# Side-chain replacements in a nanobody designed against BrnA

The starting design was a 121-residue nanobody modelled against the strands and neighbouring loops of BrnA, the antitoxin of a type II toxin-antitoxin system from Aquamicrobium. All structures and outcomes here are computed predictions, with no experiment behind them.

Target sequence: MRGKRFSVVLDPTNLWTVWDGEEETPAVFGDRVLCSLSESEACSACDVLNAIDERRRWRRPQPVSQEGLRMENVLDPEVIAKFKATGPGWQSRINEVLRAAKL

Starting nanobody: QVQLQESGGGLVQAGGSLRLSCTTSGFTGSPKYMSWFRQAPGEEREFVGAIRVTRGYLDYADSVKGRFTISRDNAKNTFYLQMNSLKTEDTAVYYCARIYSSYDSPPYFVWGQGTQVTVSS

Modelled complex:
Amino acid sequence: MRGKRFSVVLDPTNLWTVWDGEEETPAVFGDRVLCSLSESEACSACDVLNAIDERRRWRRPQPVSQEGLRMENVLDPEVIAKFKATGPGWQSRINEVLRAAKL
Amino acid sequence: QVQLQESGGGLVQAGGSLRLSCTTSGFTGSPKYMSWFRQAPGEEREFVGAIRVTRGYLDYADSVKGRFTISRDNAKNTFYLQMNSLKTEDTAVYYCARIYSSYDSPPYFVWGQGTQVTVSS
Repeated sequence: MRGKRFSVVLDPTNLWTVWDGEEETPAVFGDRVLCSLSESEACSACDVLNAIDERRRWRRPQPVSQEGLRMENVLDPEVIAKFKATGPGWQSRINEVLRAAKL
Repeated sequence: QVQLQESGGGLVQAGGSLRLSCTTSGFTGSPKYMSWFRQAPGEEREFVGAIRVTRGYLDYADSVKGRFTISRDNAKNTFYLQMNSLKTEDTAVYYCARIYSSYDSPPYFVWGQGTQVTVSS
């Protein structure tokens, strides 16, 4: 079954790597290779990268004119919930992740 | 059977140099990513460095930056760890590691049996 492009992998030091199944390398986020992360960092980055990748593959058949397009309408509720759990500033953390992403 | 084989370890005096090699078998194609780890007796395994070939990314642990270099031989699917200015605290078993991935299983790290590096004062 075709799965998500990105997944998390436990490394030999019990830290986490975000794996890019398409490029067959660890994912790159900005200028950083996503290795040696905590589980929460890796899972959060993985979820955001998969959301970005799914949006890139999904194309709108027509332009949509919508007022107040919100992050909750674009990202999966699970991704939003994970960032909210990091406390105040969670929206800025999403922006930082997206700003560093390579498309 | 997917396997990695480390070689090139040995005994060297502090300040000396060694080059380790990592070869893989049972994989198709050239690996695009390789990492090095080490483990001293009684210690936890630690990250040494990694290379991501596609974009030329190199990453090193702070303890080895400027002394160790990772490279790849384009002709032979071999990765190297060049270790210069060796210190006694570099004494460890060194492992190369990569992630194995297939469409029918989750990806996971594989690594070899390691090669011993001993740095004497």

Numbering is sequential along each chain, with no antibody scheme applied. In the binder's CDR3, Ile99 and Pro107 rested on target Val9 and Trp19, Ser101 also met that tryptophan, and Phe109 lay along target Val9 to Pro12. The binder's framework residues Phe37, Arg45 and Trp111 gathered around target Pro12. From CDR1 and CDR2, binder Lys32, Tyr33, Arg52 and Tyr57 covered a patch between target Thr25 and Cys35.

Each variant was built on the best design so far, called the baseline, and compared with it.

## 1. Y33F+R52S+R55Q+I99Q

The takeaway for Y33F+R52S+R55Q+I99Q was that predicted binding deteriorated sharply. No reliable pose emerged, so any explanation is inference. Serine probably could not reproduce binder Arg52's hydrogen bonds to target Thr25 and the Pro26 backbone, while binder Gln99 would put a polar amide against hydrophobic target Val9 and Trp19.

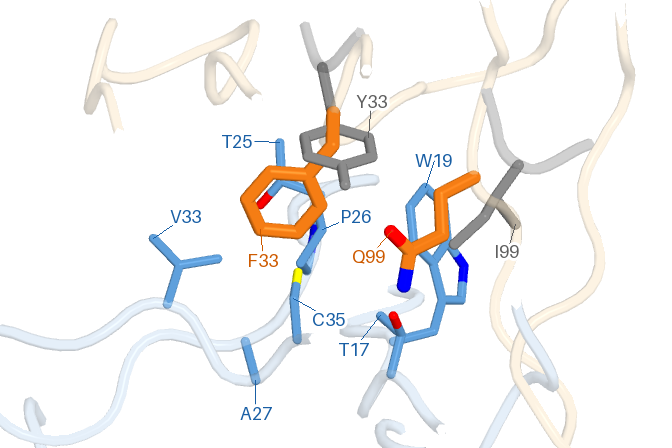
I99Q and Y33F laid onto the earlier pose near target Trp19, Pro26 and Cys35, with old side chains gray, new ones orange and target residues blue. Throughout, dashed lines are the polar contacts of just the one model drawn; the description keeps to bonds found in a majority of the models.

## 2. Y57N+Y108I

Y57N+Y108I was predicted to be a wash, and the baseline stayed. Binder Tyr57 had touched target Val28, Asp31 and Val33 and hydrogen-bonded to the Gly30 backbone, whereas asparagine made no lasting contact. Binder position 108 only grazed target Val9 either way. Tyr57 thus seemed to matter less than its contacts suggested.

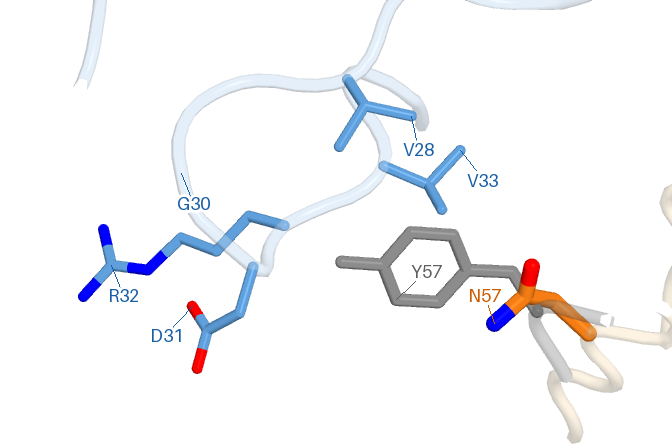
Y57N beside target Val28, Gly30, Asp31 and Val33.

## 3. K32N+I99P

For K32N+I99P, the predicted call was enhanced binding, and both replacements entered the baseline. Binder Pro99 kept isoleucine's contacts with target Val9 and Trp19, while Asn32 only brushed target Glu23 to Thr25, giving up lysine's packing on Thr25.

Target Trp19 lost binder Ser101 but gained binder Tyr33 and Arg98. Proline's compact, rigid ring may have let these neighbours close in, although neither replacement was tried alone.

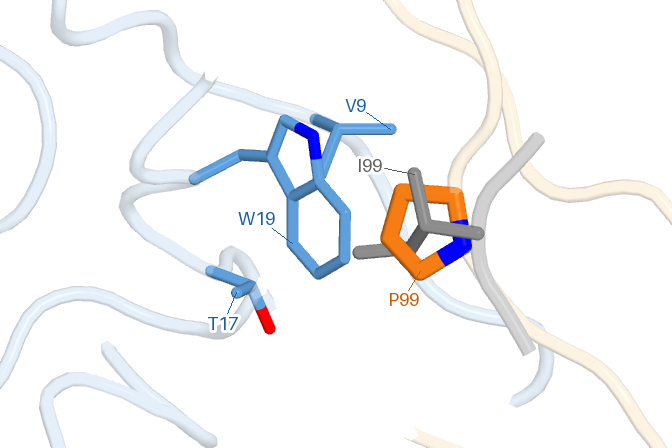
I99P against target Val9, Thr17 and Trp19.

## 4. R52Y+F109H

Variant R52Y+F109H led to a predicted affinity loss. Binder Tyr52 lay against target Pro26 and Val33, where arginine had met Thr25. Binder His109 retained most of phenylalanine's contacts but exchanged packing on target Leu10 for a hydrogen bond to its backbone. A smaller, more polar ring may have covered this stretch less well.

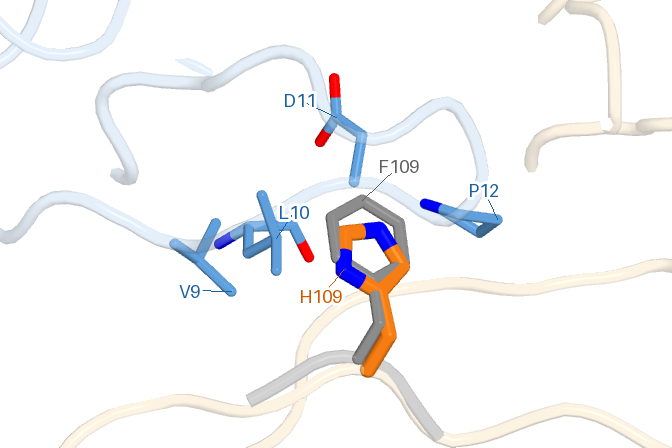
F109H along target Val9, Leu10, Asp11 and Pro12.

## 5. P99F+F109W

Computed binding for P99F+F109W was far weaker, with no trustworthy pose. Binder Pro99 and Phe109 had both leaned on target Val9, so enlarging them together plausibly overcrowded the centre of the interface.

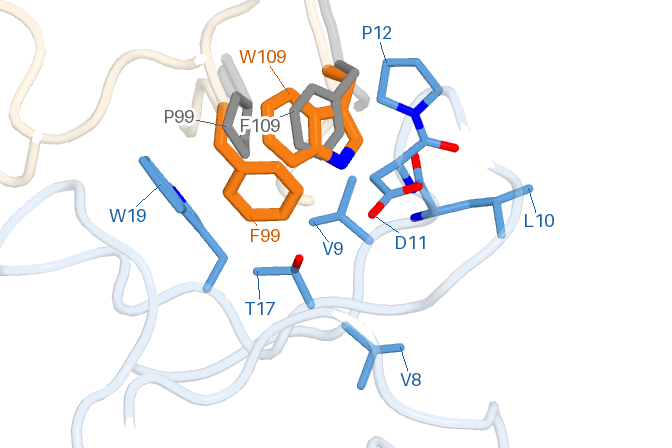
P99F and F109W laid onto the earlier pose, near target Val9, Pro12 and Trp19.

## 6. A97F+F109M

Modelled binding after A97F+F109M was worse than the baseline's. Binder Ala97 had scarcely reached target Pro12, and phenylalanine there met both Asp11 and Pro12. However, binder Met109 kept only target Leu10, the pose shifted, and binder Pro107 left target Trp19. The added bulk apparently could not substitute for a flat ring at 109.

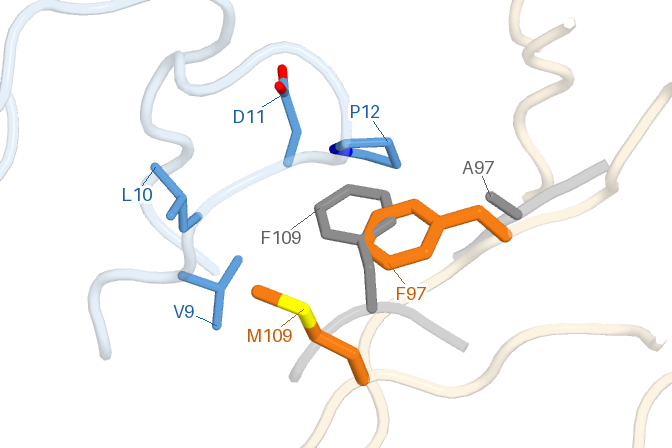
A97F and F109M beside target Val9 through Pro12.

## 7. N32K+R52T+S101Q+F109Y

The takeaway for N32K+R52T+S101Q+F109Y was improved predicted binding, and all four replacements were carried forward. Binder Tyr109 preserved the ring's packing from target Val9 to Pro12 and added a hydrogen bond to target Thr17. The restored binder Lys32 formed a salt bridge with target Glu23, bonded to its backbone and rested on target Thr25.

Binder Gln101 reached target Trp19, which the shorter serine no longer did. Binder Thr52 stayed on target Thr25, while binder Arg55 gained a hydrogen bond to that residue and contact with target Val28. The benefit may have come from adding polar contacts around an intact hydrophobic centre, but no single replacement could be credited.

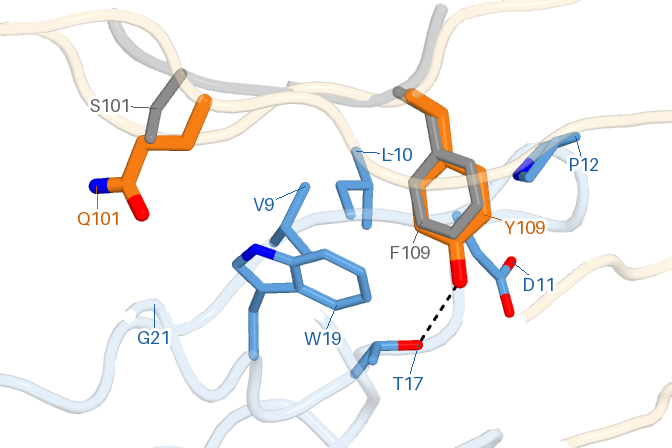
F109Y and S101Q with target Val9 through Pro12, Thr17 and Trp19.

## 8. R55V+A97V+P99N+Y109R

R55V+A97V+P99N+Y109R was predicted to be a major setback, and the complex could not be placed reliably. Binder Asn99 and Arg109 would bring polar and charged groups to where rings had covered target Val9. Valine also could not supply binder Arg55's hydrogen bond to target Thr25.

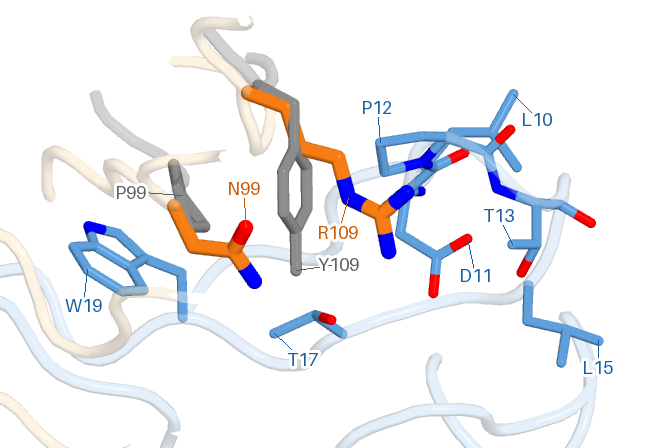
Y109R and P99N laid onto the earlier pose, near target Leu10 through Thr13, Thr17 and Trp19.

## 9. Y33D+R55E+R98E+P99Y

For Y33D+R55E+R98E+P99Y, the predicted call was greatly reduced binding, without a dependable pose. Binder Tyr33, Arg98 and Pro99 had all bordered target Trp19. Besides disturbing that cluster, the variant placed three new acids on a face approaching target Glu23 and Glu24, which may have repelled them.

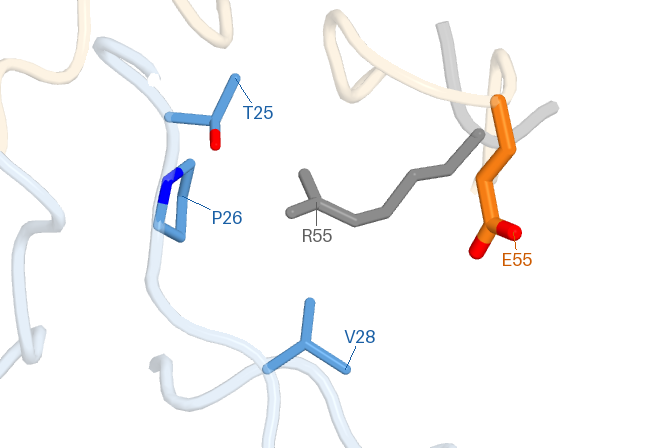
R55E laid onto the earlier pose beside target Thr25, Pro26 and Val28.

## 10. P99I+Y109F

Variant P99I+Y109F gave a predicted affinity loss. Both binder positions returned to their starting residues and kept their packing partners, but the hydrogen bond to target Thr17 disappeared with the hydroxyl. Binder Lys32 also lost its salt bridge, and new hydrogen bonds from binder Gln101 to target Trp19 and Gly21 apparently did not compensate. This supported Pro99 and Tyr109 as a pair without separating them.

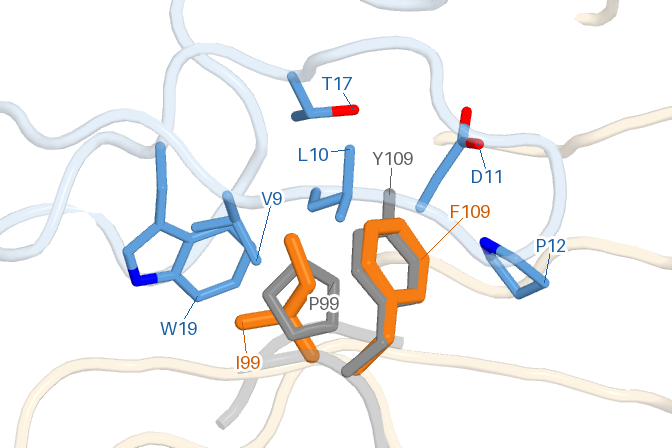
P99I and Y109F near target Val9, Pro12, Thr17 and Trp19.

## 11. Y108F+Y109A

Computed binding for Y108F+Y109A was weaker. Binder position 108 remained marginal, while Ala109 only skimmed target Val9 and Leu10. Losing tyrosine's broad coverage and its bond to target Thr17 was the likelier cause.

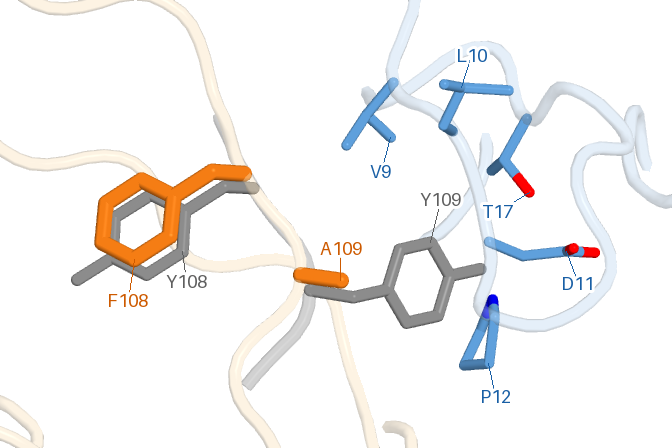
Y108F and Y109A beside target Val9 through Pro12 and Thr17.

## 12. A97W+R98F

Predicted binding after A97W+R98F fell far below the baseline's. Binder Trp97 gained packing on target Asp11 and Pro12, but Phe98 lost arginine's contact with target Trp19, and binder Lys32 let go of target Glu23 and Thr25. Arginine's long, cationic side chain can lie favorably against an indole ring, a fit that phenylalanine may have been unable to copy.

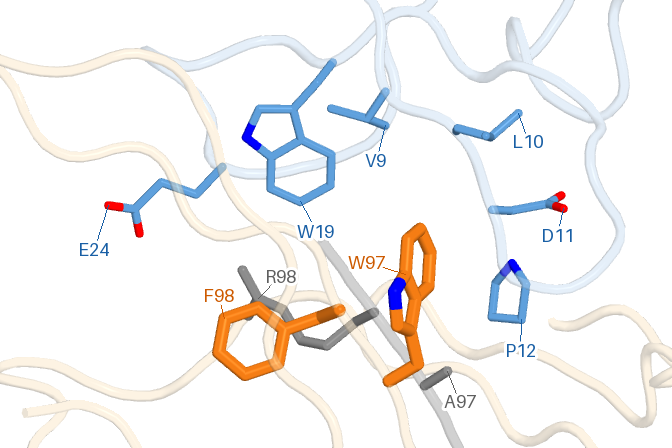
A97W and R98F with target Asp11, Pro12, Trp19 and Glu24.

## 13. T28H+Y33V+Y57I+R98F

The takeaway for T28H+Y33V+Y57I+R98F was a steep decline in predicted binding. Binder Val33 kept target Pro26, but neither it nor binder Phe98 held target Trp19. Binder Ile57 still met target Val33, and binder His28 lost threonine's faint touch on target Glu24. The pose moved and the salt bridge broke, perhaps because the tryptophan had lost two partners.

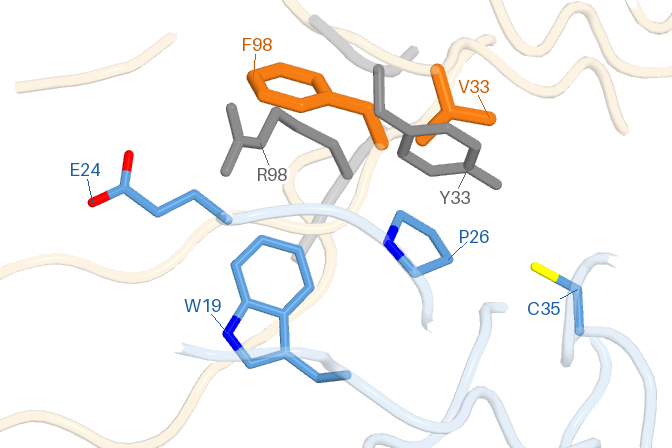
Y33V and R98F near target Trp19, Glu24, Pro26 and Cys35.

## 14. R55Q+A97Y

R55Q+A97Y was predicted to be a large setback. Binder Gln55 stayed on target Val28 but lacked arginine's hydrogen bond to Thr25. Binder Tyr97 pressed against target Pro12, whose backbone lost its bond to binder Arg45. The large ring may have disturbed a site that the framework already filled.

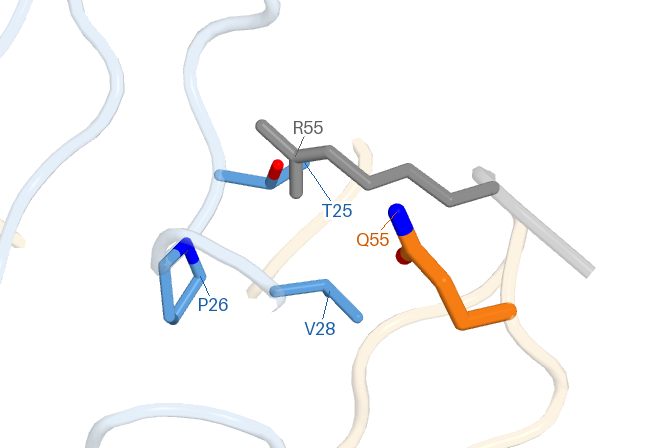
R55Q beside target Thr25, Pro26 and Val28.

## 15. A97P+R98L

For A97P+R98L, the predicted call was much reduced binding. Binder Pro97, like alanine, hardly reached target Pro12, and Leu98 gave up the contact with target Trp19. The binder shifted, losing its salt bridge to target Glu23 and hydrogen bond to Thr25. Proline lacks a backbone NH and may also have distorted the base of CDR3.

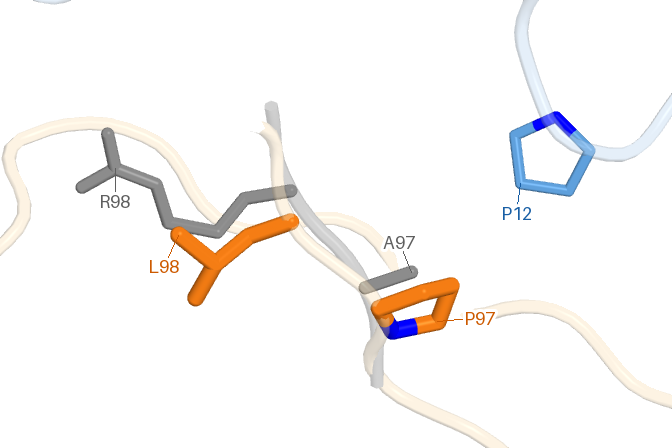
A97P and R98L near target Pro12, with the old binder laid onto the new pose.

## 16. T28K+R55P+Y57W+P99Y

Variant T28K+R55P+Y57W+P99Y brought a large predicted affinity loss and no credible pose. Tyrosine was probably too big for binder Pro99's place against target Val9 and Trp19, and proline could not replace binder Arg55's bond to target Thr25.

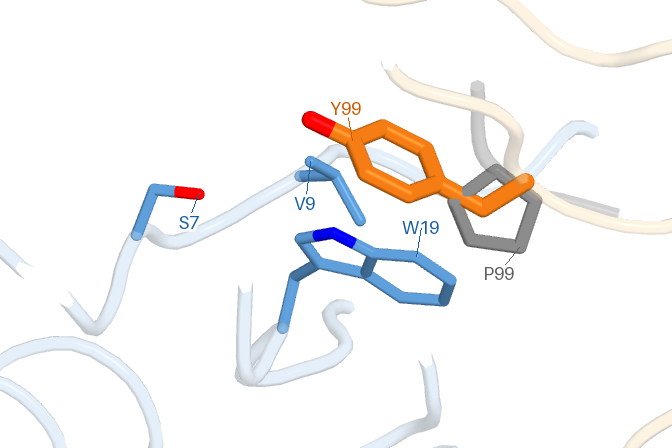
P99Y with target Ser7, Val9 and Trp19.

## The final design and what BrnA wants

The best design was variant 7, predicted to bind far better than the start. It carried R52T+I99P+S101Q+F109Y, with binder position 32 back at lysine.

Final nanobody: QVQLQESGGGLVQAGGSLRLSCTTSGFTGSPKYMSWFRQAPGEEREFVGAITVTRGYLDYADSVKGRFTISRDNAKNTFYLQMNSLKTEDTAVYYCARPYQSYDSPPYYVWGQGTQVTVSS

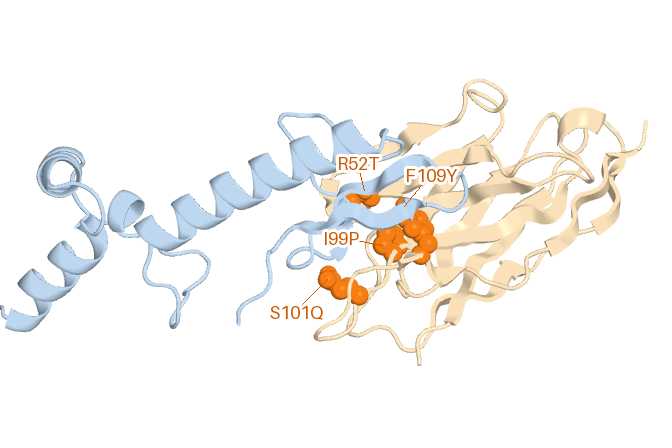
The whole final complex, with the target pale blue, the binder pale orange and side chains that differ from the start as orange spheres.

Because replacements always came in groups, the preferences at single positions are inferred. The predictions favored a compact, nonpolar binder Pro99 on target Val9 and Trp19, with binder Tyr33, Arg98, Gln101 and Pro107 surrounding the tryptophan. At binder position 109 they favored tyrosine, whose ring covered target Val9 to Pro12 while its hydroxyl reached Thr17. Around this centre they preferred long, basic side chains: binder Lys32 for target Glu23, and binder Arg55 for target Thr25. A small alanine at binder position 97 left target Pro12 to the framework's Phe37, Arg45 and Trp111.

Binder positions 57 and 108 looked more forgiving. The predictions argued against aromatic or amide side chains at 99, bulk or proline at 97, nonaromatic residues at 109, added acids on this face, and giving up Tyr33, Arg55 or Arg98.